The surface covered by this nanobody lies on a bacterial OB-fold domain-containing protein from a Verrucomicrobiota bacterium, where strands, loops and a short helix meet. Every structure and outcome described here is a computed estimate, with no experiment behind it.

Target sequence: MKAASFAISVALWLLSPALSQAQQPVPVTEAGQHVGQDVLVHGTVENVQLQQDGNLRISFTETNQPDGFSALIVKGTGLDADPRLTFLPKHEMQLQGKVEMDGGRPEIKVTSRDQIVKPPEWQK

Starting nanobody: QVQLVETGGGLVQPGGSLKLSCAASGSTSSINGMGWYRQAPGKQRELVATMIYNGSTYSEDSVKGRFTISRDNAKNTVYLQMNSLKPEDTAVYYCNAFIYGPVSRQYWGQGTQVTVSS

Structure prediction before any mutation:
Amino acid sequence: MKAASFAISVALWLLSPALSQAQQPVPVTEAGQHVGQDVLVHGTVENVQLQQDGNLRISFTETNQPDGFSALIVKGTGLDADPRLTFLPKHEMQLQGKVEMDGGRPEIKVTSRDQIVKPPEWQK
Amino acid sequence: QVQLVETGGGLVQPGGSLKLSCAASGSTSSINGMGWYRQAPGKQRELVATMIYNGSTYSEDSVKGRFTISRDNAKNTVYLQMNSLKPEDTAVYYCNAFIYGPVSRQYWGQGTQVTVSS
Repeated sequence: MKAASFAISVALWLLSPALSQAQQPVPVTEAGQHVGQDVLVHGTVENVQLQQDGNLRISFTETNQPDGFSALIVKGTGLDADPRLTFLPKHEMQLQGKVEMDGGRPEIKVTSRDQIVKPPEWQK
Repeated sequence: QVQLVETGGGLVQPGGSLKLSCAASGSTSSINGMGWYRQAPGKQRELVATMIYNGSTYSEDSVKGRFTISRDNAKNTVYLQMNSLKPEDTAVYYCNAFIYGPVSRQYWGQGTQVTVSS
């Protein structure tokens, strides 16, 4: 097979419909560029911390500054009482949601397990 | 270290009720929540119900409406009120306590047997 035949086969693959491609995750370091948008973000969980107001804040290694991206698990949803949250630190999380600003901090509010794409056991 | 002691298991007929208790002792000030798992013979341990100390709870669908988790606010003690018991609820029930954080921890009791049988 000639080199030109290989190039034609590659081009035909590239013309295939994009329906076979998954949504590209946005790094948590870039979440602030997507305020107002529903996006899939990814990062490495640093901490899950119970706040005094009862919400749980998930911080990420890549954005571990006071104004860095975080996820907020809203109290009273039942998700805040799920002990599987203890397994998140040091692991990748992929999270779907609308990026909002709260006091200069980009965040996604988490109210449903459907928003947690990775780890996949949350998608029951 | 944290020790968990379960009480209240036993044999009960279908439709009956039991109340499980779990008391935590030791270095308990950092515990964020407590709850219950169960393991039937030949099955994996499964989450039943949990609560965190701000009062939020979580329950598996198979037990919602029948099981109620609660706590004594003055104690590190959590309860599982189990009503309308069915044979499929037969299992060893384990108390669990958990701590969120960058170094998460879980603690387990030794378990208490619940048997639902005619």

Numbering is sequential along each chain and follows no antibody scheme. The binder's CDR2 lies mainly along the target loop around D80 and A81, while CDR3 spans the strand at V48 and the helix at T86. Each variant is made from and compared with the baseline, the best design so far.

Y100R ranks far lower than the starting design. This CDR3 tyrosine rests against target V48, L56, L85 and T86 and hydrogen-bonds to the D80 backbone. With arginine, no reliable binding geometry emerges, probably because a charge suits this largely nonpolar patch poorly.

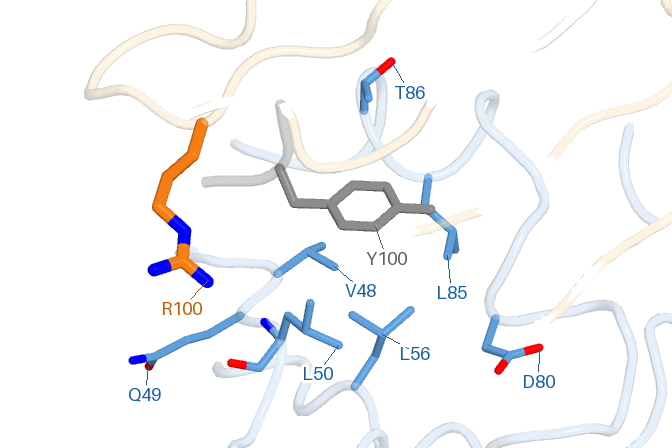
Y100R laid onto the earlier pose, with the old side chain gray, the new one orange, and target residues including V48, L56 and T86 blue. Here and below, any dashes link polar atoms that lie close in one sampled model; the text counts only contacts that most of the models share.

Y100I is also computed to be strongly unfavorable. Isoleucine is nonpolar, yet the binder again cannot be placed with confidence. The patch appears to need the reach or flat face of a ring as well.

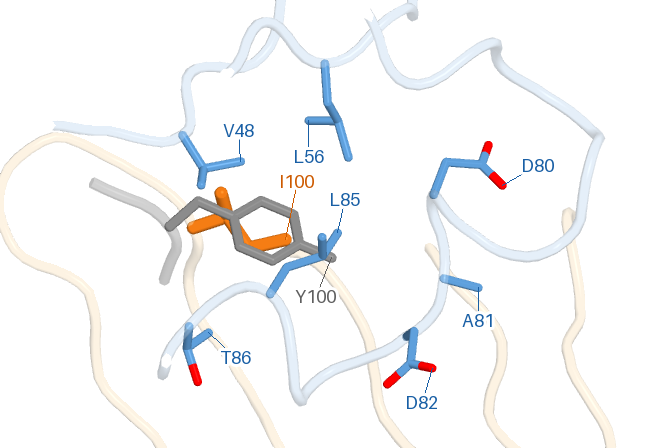
Y100I with target V48, L56, L85 and T86.

Y58F+P102D ranks worse. Binder position 58 loses its hydroxyl and shifts from target G78 and R113 to A81. The aspartate gives up proline's contact with target N47 and only grazes T86. Binder Y100 and S104 also lose their packing against T86, which may outweigh new contacts at target L50 and F87. Neither substitution can be blamed alone.

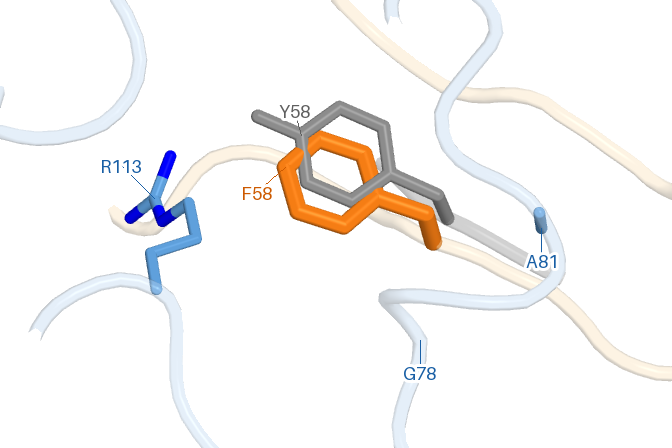
Y58F near target G78, A81 and R113.

N54Q+Y100T ranks much lower. Binder N54 had hydrogen-bonded to the target G54 backbone, but the variant yields no dependable complex to inspect. Given the earlier results, losing the ring at 100 is the likelier cause, although glutamine may contribute.

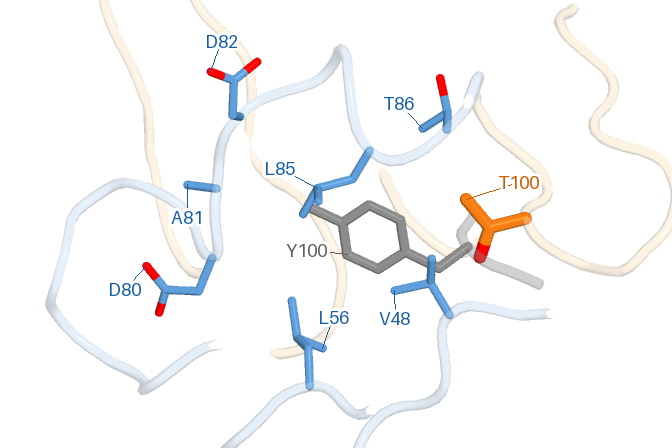
Y100T beside target V48, L56 and T86.

I52H leaves the ranking about unchanged and is not kept. Histidine lies against target D80 and A81 just as isoleucine does, while binder N54 moves its hydrogen bond from target G54 to D80. This loop contact seems to tolerate a more polar side chain.

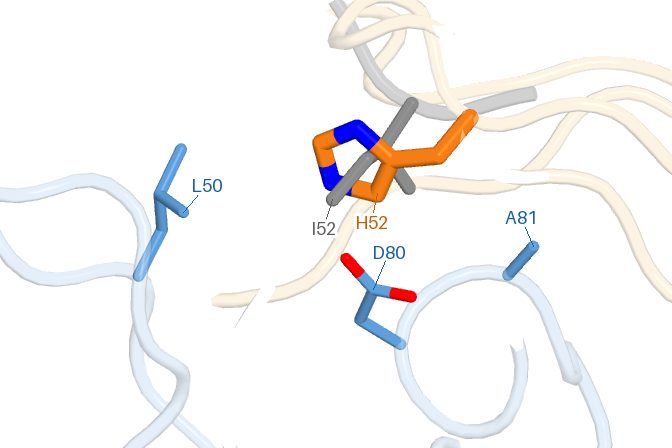
I52H with target L50, D80 and A81.

Y100F ranks higher and becomes the baseline. Phenylalanine keeps the contacts with target V48, L56, L85 and T86 while giving up the hydrogen bond to the D80 backbone. The ring thus appears to be what matters. A hydroxyl must shed water to enter an interface, and here its bond may not repay that cost.

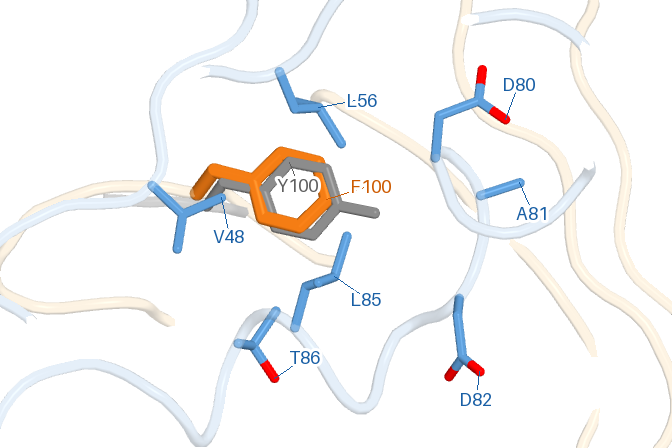
Y100F among target V48, L56, D80, L85 and T86.

N54T+P102I is computed to be favorable, and both substitutions carry forward. Binder N54 has no stable partner in this baseline, whereas threonine meets target L50. Isoleucine preserves the contact with target N47 and adds a hydrogen bond through its backbone, plausibly because it has the amide hydrogen that proline lacks. Either change could account for the gain.

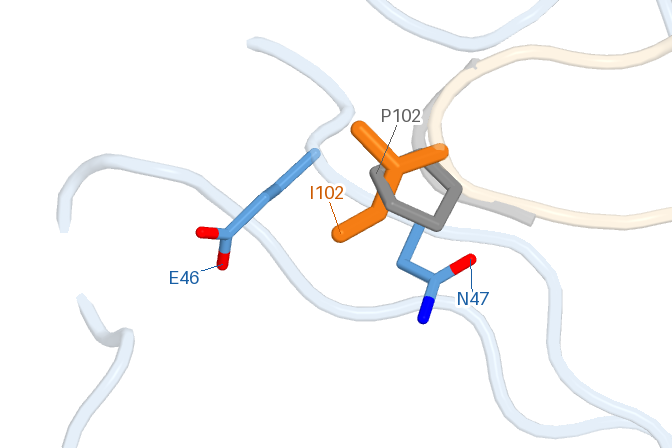
P102I beside target E46 and N47.

With T50L+I52L, the design ranks far worse. Binder T50 had hydrogen-bonded to the target A81 backbone and touched P83, with binder I52 against D80 and A81. The variant has no trustworthy placement. Leucine cannot supply threonine's hydroxyl and may crowd the loop, but the two effects are not separated.

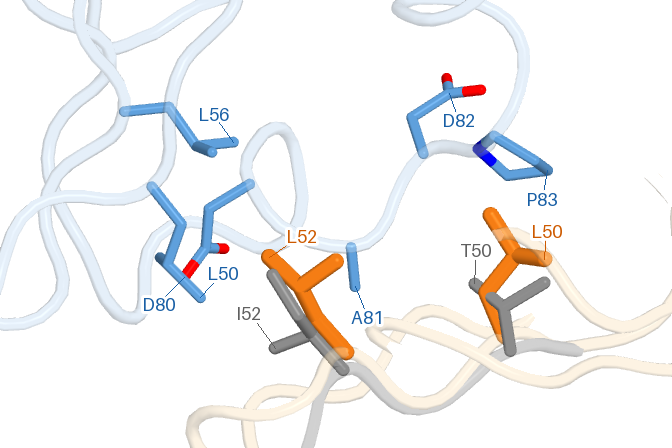
T50L+I52L laid onto the earlier pose near target D80, A81 and P83.

Q106H ranks better and joins the baseline. Glutamine hydrogen-bonds to target T86 and the P83 backbone. Histidine keeps the T86 bond and also lays its ring against that residue, which may suit threonine's mix of hydroxyl and methyl groups. Elsewhere, binder Y58 gains contact with target A81 and a hydrogen bond to R84, while binder Y37 and T54 lose their packing.

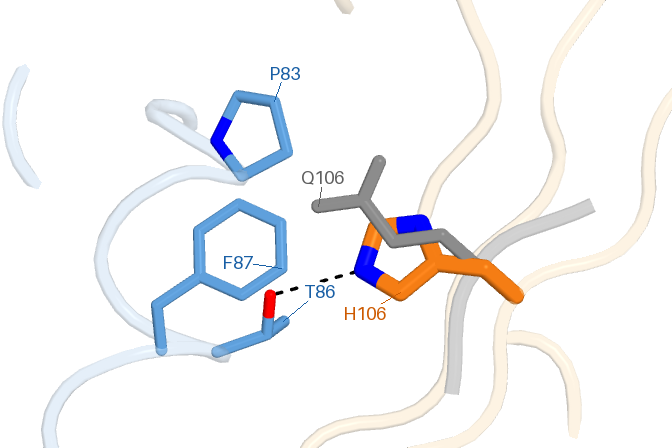
Q106H with target P83, T86 and F87.

I99T+V103N comes out about level, so the baseline stays. Binder position 99 only brushes target T86 with either side chain. The asparagine gains a hydrogen bond to target K90 where valine had no lasting contact, but binder H106 loses its packing against T86, perhaps offsetting that gain.

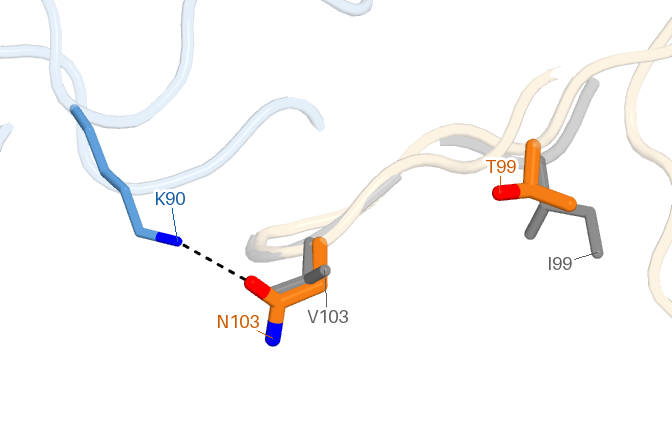
I99T+V103N with target K90.

G101Q is computed to be highly unfavorable. The glycine forms a backbone-to-backbone hydrogen bond with target V48. Glutamine loses it and merely skims N47, V48 and P89, and binder F98 comes away from target T86. Having no side chain probably lets CDR3 bend close enough to pair with the strand.

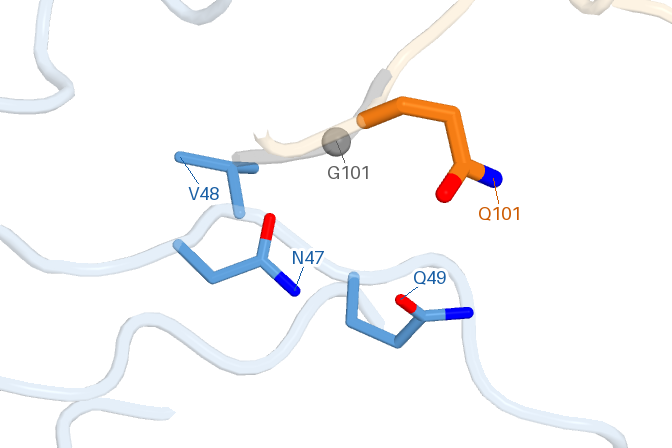
G101Q alongside target N47, V48 and Q49.

F100Y+H106Q ranks far lower. Restoring these starting residues recovers hydrogen bonds to the target backbone at D80 and P83, but removes histidine's packing against T86. The result agrees with the earlier single substitutions and shows that extra hydrogen bonds need not improve predicted binding.

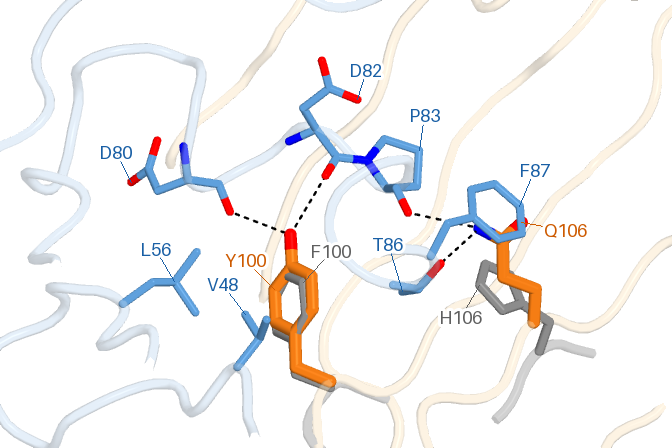
F100Y+H106Q with target V48, D80, P83 and T86.

N32I, in CDR1, ranks worse. Both side chains touch target L50, and binder Y37 and T54 even regain contacts with target P83 and L50, respectively. The contacts do not explain this result.

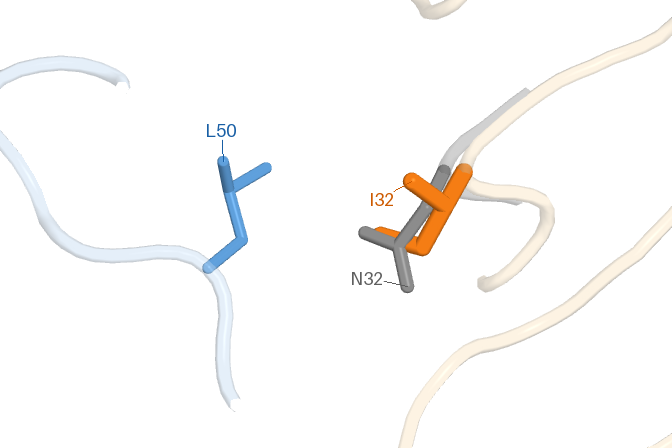
N32I next to target L50.

Y58N+I102D makes little difference to the ranking and is dropped. Binder N58 still touches target A81 and D82, but loses G78 and the hydrogen bond to R84. Binder D102 loses packing against target N47 while retaining the backbone hydrogen bond. Binder S56 and S104 also lose bonds to the target backbone, so the tolerance is hard to explain, though a new contact between S104 and target F87 may compensate.

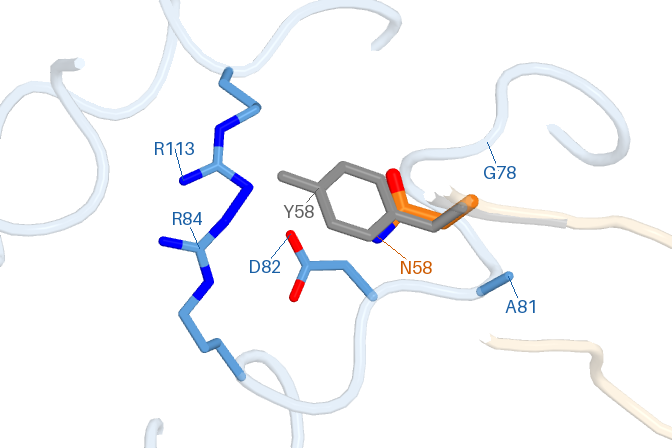
Y58N near target G78, A81, D82 and R84.

Y53I+V103N ranks higher, and the baseline takes both substitutions. Isoleucine replaces tyrosine against target L50, a reasonable aliphatic match, and asparagine again hydrogen-bonds to target K90. V103N brought no net gain alongside I99T, but neither substitution is tested alone, so the credit belongs to the pair.

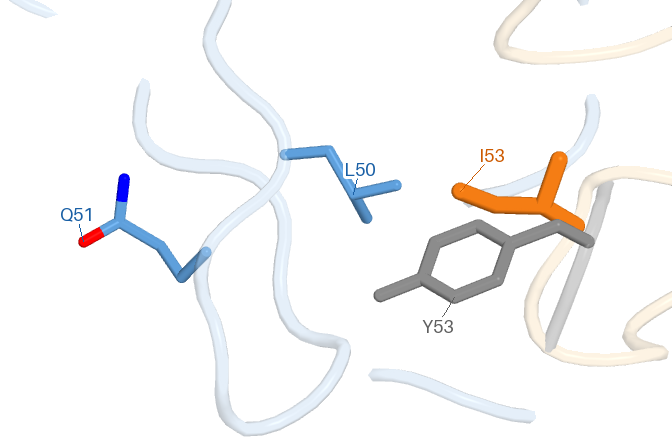
Y53I beside target L50 and Q51.

T57I+F100I is computed to be unfavorable. Binder position 57 stays at the fringe of target G78 and A81. At 100, isoleucine scarcely reaches target V48, L56 and T86, where phenylalanine sat closely, and binder N103 loses its bond to K90. The missing ring is again the likely cause.

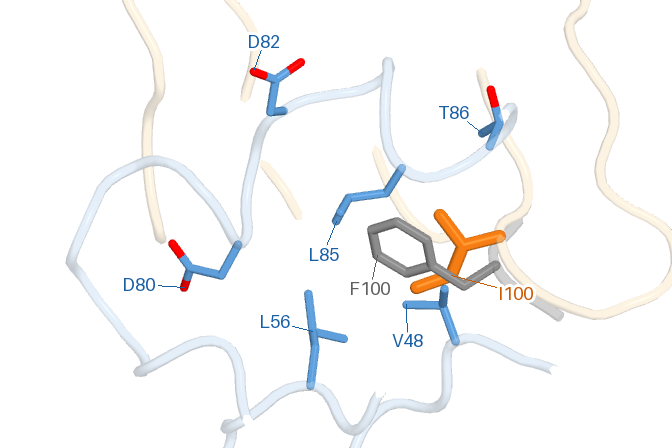
F100I with target V48, L56 and T86.

The best design overall carries Y53I+N54T+Y100F+P102I+V103N+Q106H. It ranks far higher than the start, and its interface is predicted with confidence.

Final nanobody: QVQLVETGGGLVQPGGSLKLSCAASGSTSSINGMGWYRQAPGKQRELVATMIITGSTYSEDSVKGRFTISRDNAKNTVYLQMNSLKPEDTAVYYCNAFIFGINSRHYWGQGTQVTVSS

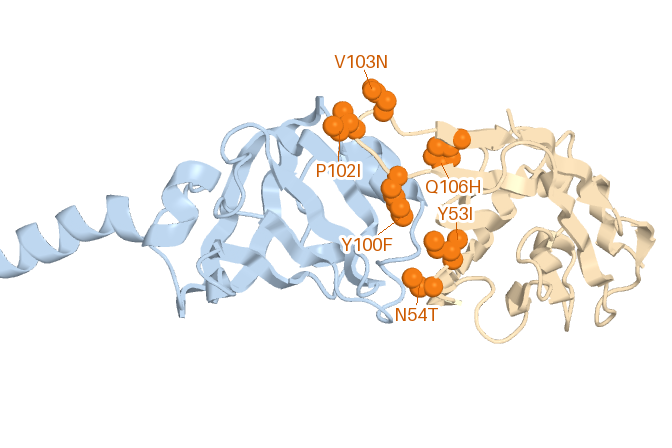
The whole final complex, with the target pale blue, the binder pale orange and side chains that differ from the start as orange spheres.

Against this target, the predictions favor a binder with phenylalanine at 100 to cover target V48, L56 and T86, followed by glycine at 101 to pair with the strand. Around that core, the favored design offers a backbone hydrogen bond from 102 to target N47, asparagine at 103 for K90, histidine at 106 for T86, and a nonpolar side chain at 53 for L50. It retains the small hydroxyl residues T50 and S56 along the target loop, and its framework E60 forms a salt bridge with target R84. Binder positions 52, 58 and 102 show some latitude. The predictions argue against a charged or nonaromatic residue at 100, a bulky one at 101, isoleucine at 32, and leucines together at 50 and 52.